# Mutating a nanobody against a Methylocystis CdiI protein

The target is a CdiI immunity protein domain-containing protein from Methylocystis sp.

Target sequence: MPAPKPTPEFKSIVGVFCPYADEVYSSAEEMVDAGWQTLLESQLETAKAYIEELVSGKYSEEELRDVWRASNANVSPFRGAEGSCTEFLEFIRSRYDKFERSWESDE

Starting nanobody, with both chains numbered sequentially: EVQLVESGGGLVQPGGSLRLSCVGSGRSLSKYNFGWYRQAPGQEPEFLARIFVSGRPQYADSVKGRFTISRDLAKSTVYLQMDYLKPEDTAVYYCNADHVFSDDDAWGQGTQVTVSS

Predicted complex (target, then binder):
């Protein structure tokens, strides 16, 4: 069964993944955090919930790769390795708890 | 392009341990997934372990609990700690790097591990 199609919030996150990202970001964490930082505060829970659904255990690695391909990301950060798309999505989810939310400092 | 060099192979008795090293150069290792594979004569290559860019490891069932992959980004090195070695572990061991955003992937030349009394 195919995974749910990518949401606008998910597309915004993965939109930072492009061929020149290697020159812009010094680490995978920095790059993924930049993806989360493209979202408004009101979009964060929707994006988190979508990614949690993707990594829920219901979908195969190939189904998740199909989601990535449908997201319009400019590159696929996983090639051939079993579980690599699943692992990268889990990594994205894990950064939700850690990325810097600079807009919250205006209080 | 990243270039990889394995070392640390050798002759070891059954039950012994070895630590393989894979030193990378040319590019920062922080954006690569790394893997260890082995191949015995007349056999297909076998995946052993992978460390993702997140730092999380993945292991083949055949080596889980005996082999440990790790990395030291400051030293540009990936390791495979191999414990409780068996004659069946005899093979040439290769490290592999797979860049997360490009077609830049690389293989080392391999290091021989022989487990024999």
């Amino acid at each position: 069964m195919p995974a749910p199609k990518p949401t606008p919030e998910f597309k915004s996150i993965v939109g930072v993944f492009c061929p020149y990202a290697d020159e812009v970001y010094s680490s995978a964490e920095e790059m993924v955090d930049a993806g989360w930082q493209t979202l408004l505060e009101s979009q964060l829970e929707t994006a988190k919930a979508y990614i949690e659904e993707l990594v829920s255990g219901k979908y195969s690695e190939e189904e998740l790769r199909d989601v990535w391909r449908a997201s319009n990301a400019n590159v696929s950060p996983f090639r051939g390795a079993e579980g690599s798309c699943t692992e990268f999505l889990e990594f994205i989810r894990s950064r939700y708890d850690k990325f810097e939310r600079s807009w919250e400092s205006d209080e | 392009e990243v270039q990889l060099v394995e070392s640390g192979g050798g002759l070891v008795q059954p039950g012994g341990s070895l630590r393989l090293s894979c030193v990378g150069s040319g590019r920062s290792l922080s954006k690569y997934n790394f893997g260890w594979y082995r191949q015995a004569p007349g056999q297909e290559p076998e995946f052993l372990a992978r460390i993702f860019v997140s730092g999380r490891p993945q292991y083949a069932d055949s080596v889980k609990g005996r082999f440990t992959i790790s990395r030291d980004l400051a030293k540009s090195t990936v390791y495979l700690q191999m414990d409780y070695l068996k004659p069946e572990d005899t093979a040439v061991y290769y490290c592999n790097a797979d860049h997360v955003f490009s077609d830049d992937d690389a293989w080392g030349q391999g290091t021989q591990v022989t487990v024999s009394s």

Every structure and effect described here is a computational prediction, and none has been confirmed by experiment.

## CDR2 and its neighbouring loops

The nanobody mutant Q58N+F101M scores about level with the starting design. It shortens an amide side chain in CDR2 and replaces a CDR3 ring with a flexible chain. Neither version docks in a trustworthy orientation, so there are no contacts to compare, and the starting design remains the current lead.

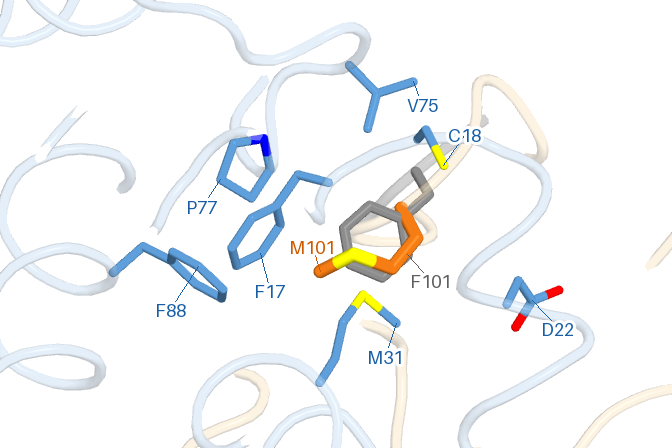
F101M near target F17, D22 and M31, with the old side chain in gray, the new one in orange and target residues in blue. These views use one predicted model apiece and draw its polar contacts as dashes; the description keeps to bonds found in a majority of the models.

R27L+F52R ranks worse than the current lead. A positive charge leaves CDR1 and another replaces an aromatic ring in CDR2, but the placement on the target stays too uncertain to explain the loss.

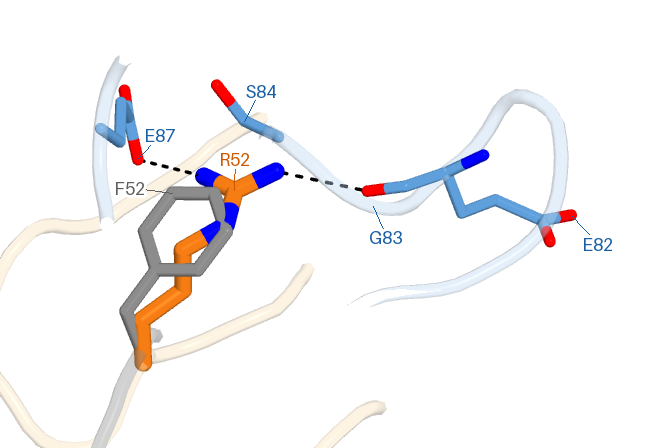
F52R with target E82, S84 and E87.

With F52R+D98W, predicted affinity falls. The same CDR2 arginine now comes with a bulky tryptophan in place of a CDR3 aspartate, and again no dependable binding mode emerges.

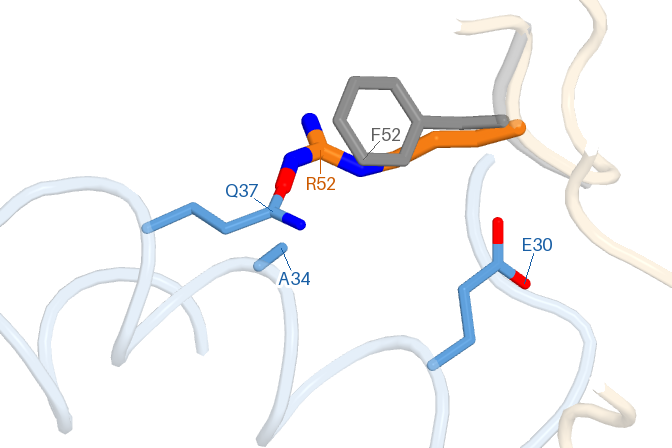
F52R with target E30, A34 and Q37, the old binder laid onto the new pose.

R56I+D104P scores below the current lead. It removes a charge each from CDR2 and CDR3, and proline restricts the backbone. Without a settled complex, I cannot say which change matters.

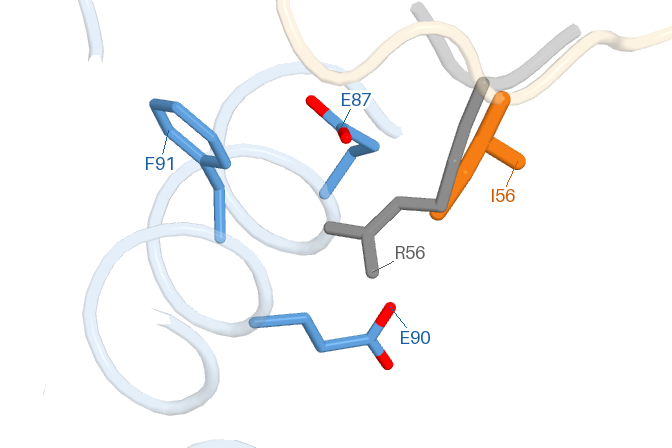
R56I with target E87, E90 and F91.

R27H+R56W ranks lower. Arginines in CDR1 and CDR2 both give way to rings, and the model still cannot place the nanobody reliably.

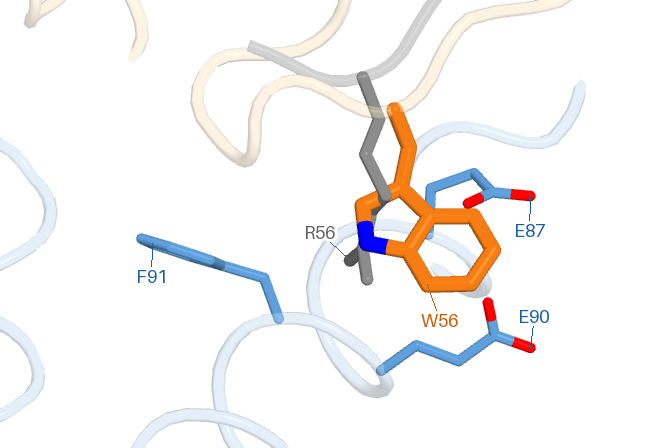
R56W with target E87, E90 and F91.

## The CDR3 loop

For F52N+D103E, predicted affinity falls. The CDR2 ring becomes a small polar amide and a CDR3 acid grows longer. The docking remains unresolved, and the starting design is still the current lead.

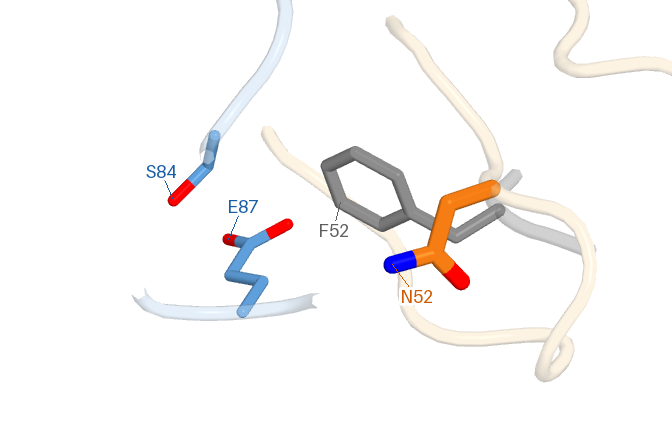
F52N with target S84 and E87.

D98E+F101L ranks far better and becomes the current lead. Both mutations lie in CDR3, and the nanobody now takes up a well-defined position. Its E98 rests against target R79, while its L101 sits among target F17, A21, D22 and M31.

Glutamate reaches one methylene farther than aspartate, which may help it lie along the arginine, although no salt bridge is seen. Branched leucine may fit the largely nonpolar patch better than a flat ring does. The mutations arrive together, so neither can take the credit alone.

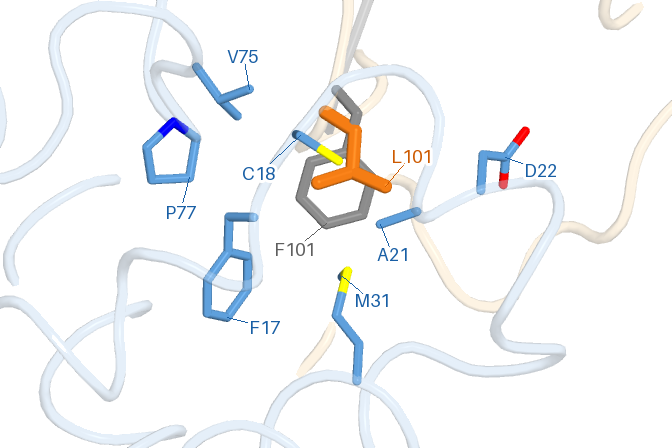
F101L with target F17, A21, D22 and M31.

## CDR1 and the loops that accompany it

K31H+R56Y scores far below the current lead. In CDR1, K31 forms a salt bridge with target D22, hydrogen bonds to the backbone of target D22 and Y25, and touches target S26 and S27. In CDR2, R56 forms salt bridges with target E87 and E90. The mutant gives up both positive charges and has no reliable placement, though the cause could lie at either site.

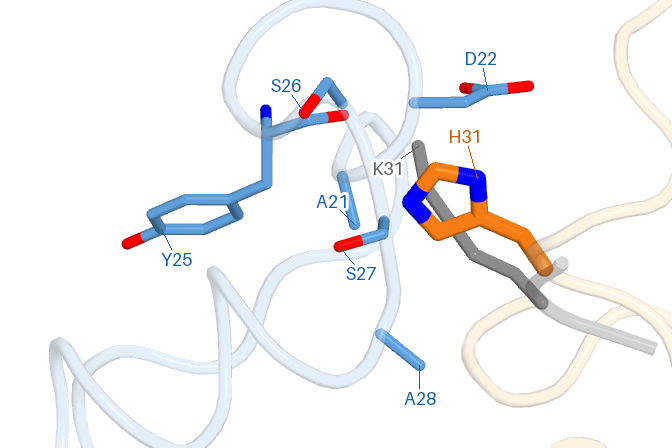
K31H with target D22, Y25, S26 and S27.

Predicted affinity falls steeply with S30M+S102E, and the defined binding mode disappears. In the current lead, S30 of CDR1 hydrogen bonds to the backbone of target S26 and lies against target S27, while the backbone of S102 in CDR3 bonds to target R79. Methionine has no hydroxyl to offer, and either longer side chain might crowd a close approach.

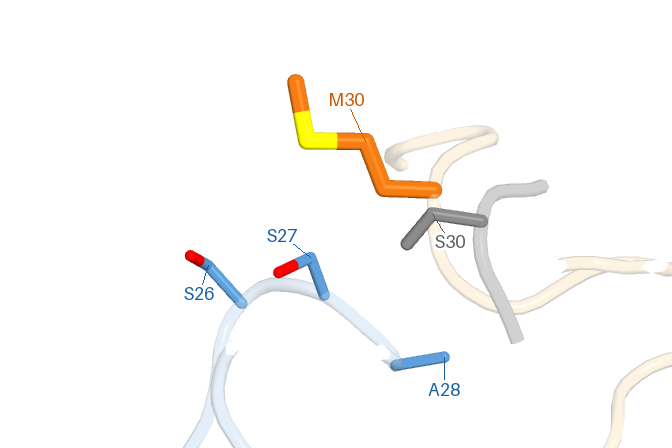
S30M with target S26, S27 and A28.

S54L+L101Y ranks far worse, with no credible docking left. S54 in CDR2 hydrogen bonds to target E87 and touches target F91, and leucine cannot make that bond. Tyrosine at 101 returns a large ring to the patch around target A21 and M31. A lost bond, crowding or both could be responsible.

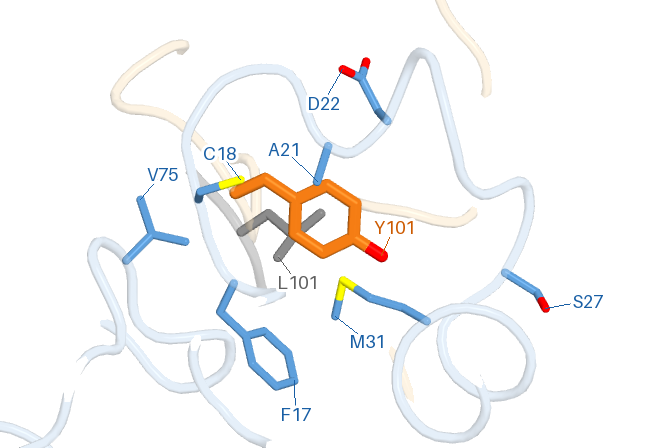
L101Y with target F17, A21, D22 and M31.

K31R alone scores far below the current lead. Arginine keeps the positive charge, yet the model loses confidence in the whole complex. Its broad guanidinium group may be unable to reproduce the lysine's bonds to target D22 and the nearby backbone. Charge alone is evidently not enough here.

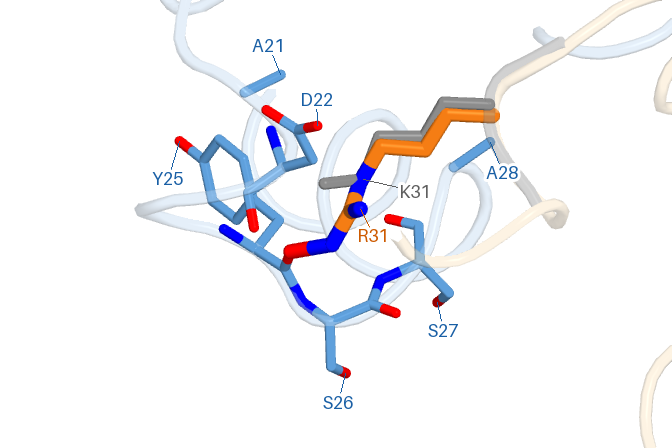
K31R with target D22, Y25 and S26.

R27L+R56K ranks lower, though the complex holds together. The salt bridge from nanobody R27 to target D22 is gone, and leucine finds no lasting partner. K56 keeps the bridge to target E90 but loses target E87. A new backbone hydrogen bond between nanobody S30 and target A28 apparently does not compensate.

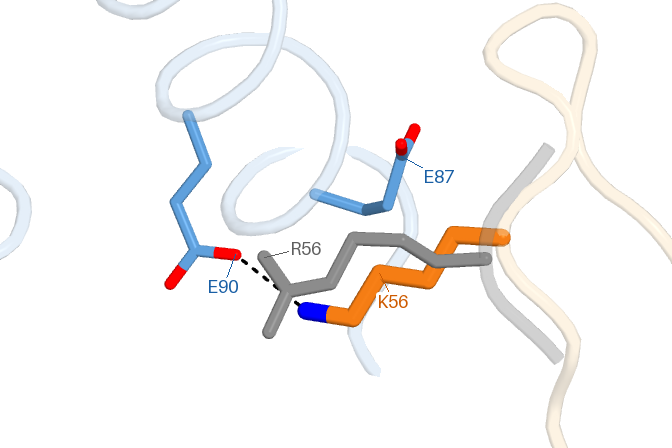
R56K with target E87 and E90.

With K31F+R56T, predicted affinity rises, and this mutant becomes the current lead. F31 gives up the lysine's salt bridge and hydrogen bonds and lies against target A21, D22, S27, A28 and M31. T56 loses the arginine's salt bridges but still touches target E87 and hydrogen bonds to it.

Nearby residues adjust. Nanobody S30 moves its hydrogen bond from the backbone of target S26 to that of A28, L101 trades target F17 for P19, and H99 loses its packing against target D22.

I suspect that phenylalanine exploits the nonpolar surface of target A21, A28 and M31 in a way the more polar histidine and arginine cannot. Neither mutation is tested alone, however, so the gain belongs to the pair.

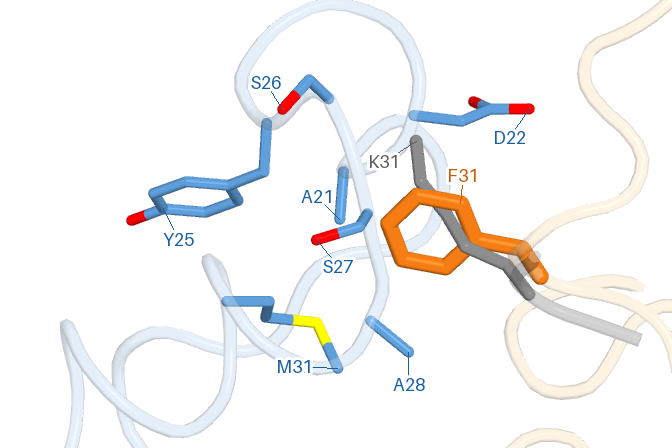
K31F with target A21, D22, S27, A28 and M31.

## CDR2 and CDR3 beside the target's 77–91 stretch

F52H ranks worse than the current lead. In CDR2, F52 rests on target S84 and E87, whereas histidine touches E87 and F88. Nanobody R50 gains a salt bridge to target E87 but leaves target A81. The hydrogen bonds from nanobody S54 to target E87 and from S30 to target A28 are both lost.

The smaller, more polar ring seems to seat the nanobody differently. A preference for a nonpolar ring would also fit the earlier arginine and asparagine mutants, although those carry second mutations.

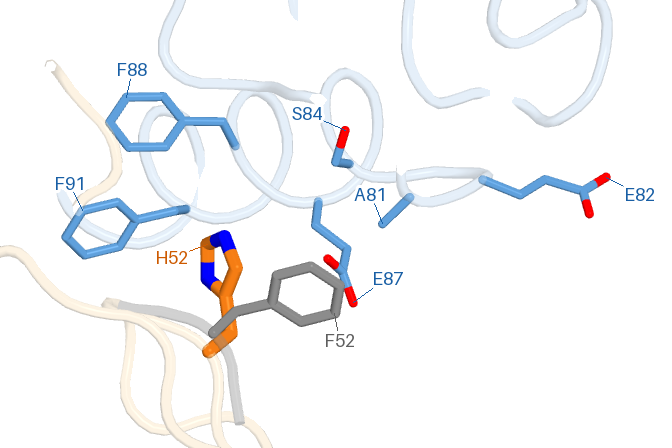
F52H with target S84, E87 and F88.

H99S scores above the current lead and replaces it. This CDR3 position loses its hydrogen bond to target D22 but keeps its backbone bond to target R79, and nanobody L101 is again seen against target D22. The smaller side chain may let the loop settle more comfortably. Since this is a single mutation, the histidine's bond appears dispensable.

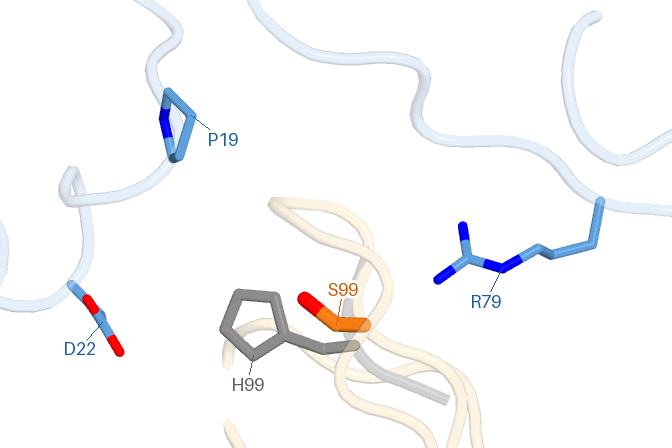
H99S with target P19, D22 and R79.

S102T leaves predicted affinity essentially unchanged. Threonine preserves the CDR3 backbone hydrogen bond to target R79 and adds a contact with target P19. That contact brings no clear benefit, so the current lead keeps its serine.

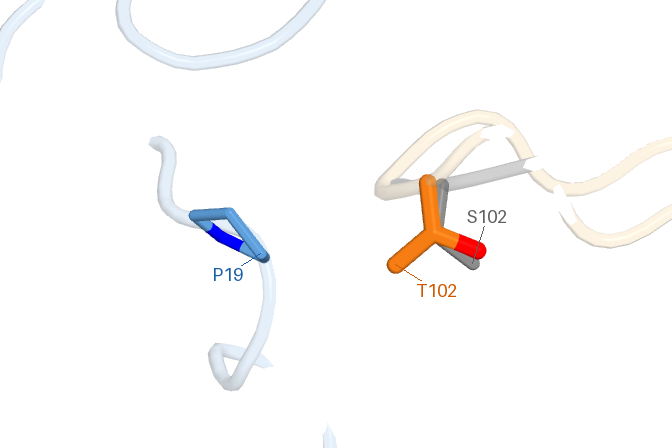
S102T with target P19.

## What the target wants from a binder

The best design carries K31F+R56T+D98E+H99S+F101L. It ranks far better than the starting nanobody and has a confidently modelled interface.

Final sequence: EVQLVESGGGLVQPGGSLRLSCVGSGRSLSFYNFGWYRQAPGQEPEFLARIFVSGTPQYADSVKGRFTISRDLAKSTVYLQMDYLKPEDTAVYYCNAESVLSDDDAWGQGTQVTVSS

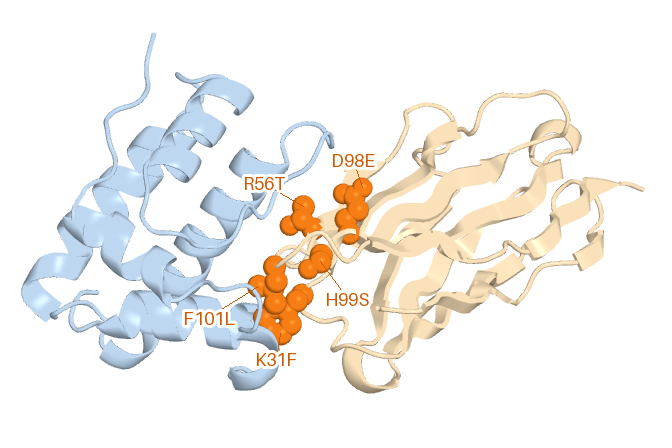
The final complex, with the target in pale blue, the nanobody in pale orange and side chains that differ from the start as orange spheres.

The predictions favor nonpolar side chains over target A21 and M31. Nanobody F31 and L101 share this patch, extending to target A28 and P19 respectively, although each was introduced alongside another mutation. At its edges, nanobody R27 forms a salt bridge with target D22, and the small S30 hydrogen bonds to the backbone of target A28.

Target R79 anchors CDR3. The favored arrangement has nanobody E98 alongside it, D105 forming a salt bridge, and the backbones of 99 and 102 supplying hydrogen bonds. Serine is preferred to histidine at 99, and serine or threonine serves at 102. Nanobody V100 adds nonpolar contact with target P77 and F88.

Along the target's 84–91 stretch, the favored CDR2 combines packing with short hydroxyl side chains. Nanobody F52 covers target S84 and E87, V53 meets target F88 and F91, and S54 and T56 hydrogen bond to target E87. Nanobody R50 and Q58 add contacts with target A81 and the backbone of E82.

The clearest things to avoid are arginine at nanobody position 31 and histidine at 52, each of which lowers predicted affinity on its own. Larger residues at 30, 54 and 101, glutamate at 102 and loss of R27 are also suspect, but only on the evidence of paired mutations. Despite the acidic residues at this site, the predictions reward fit more consistently than positive charge.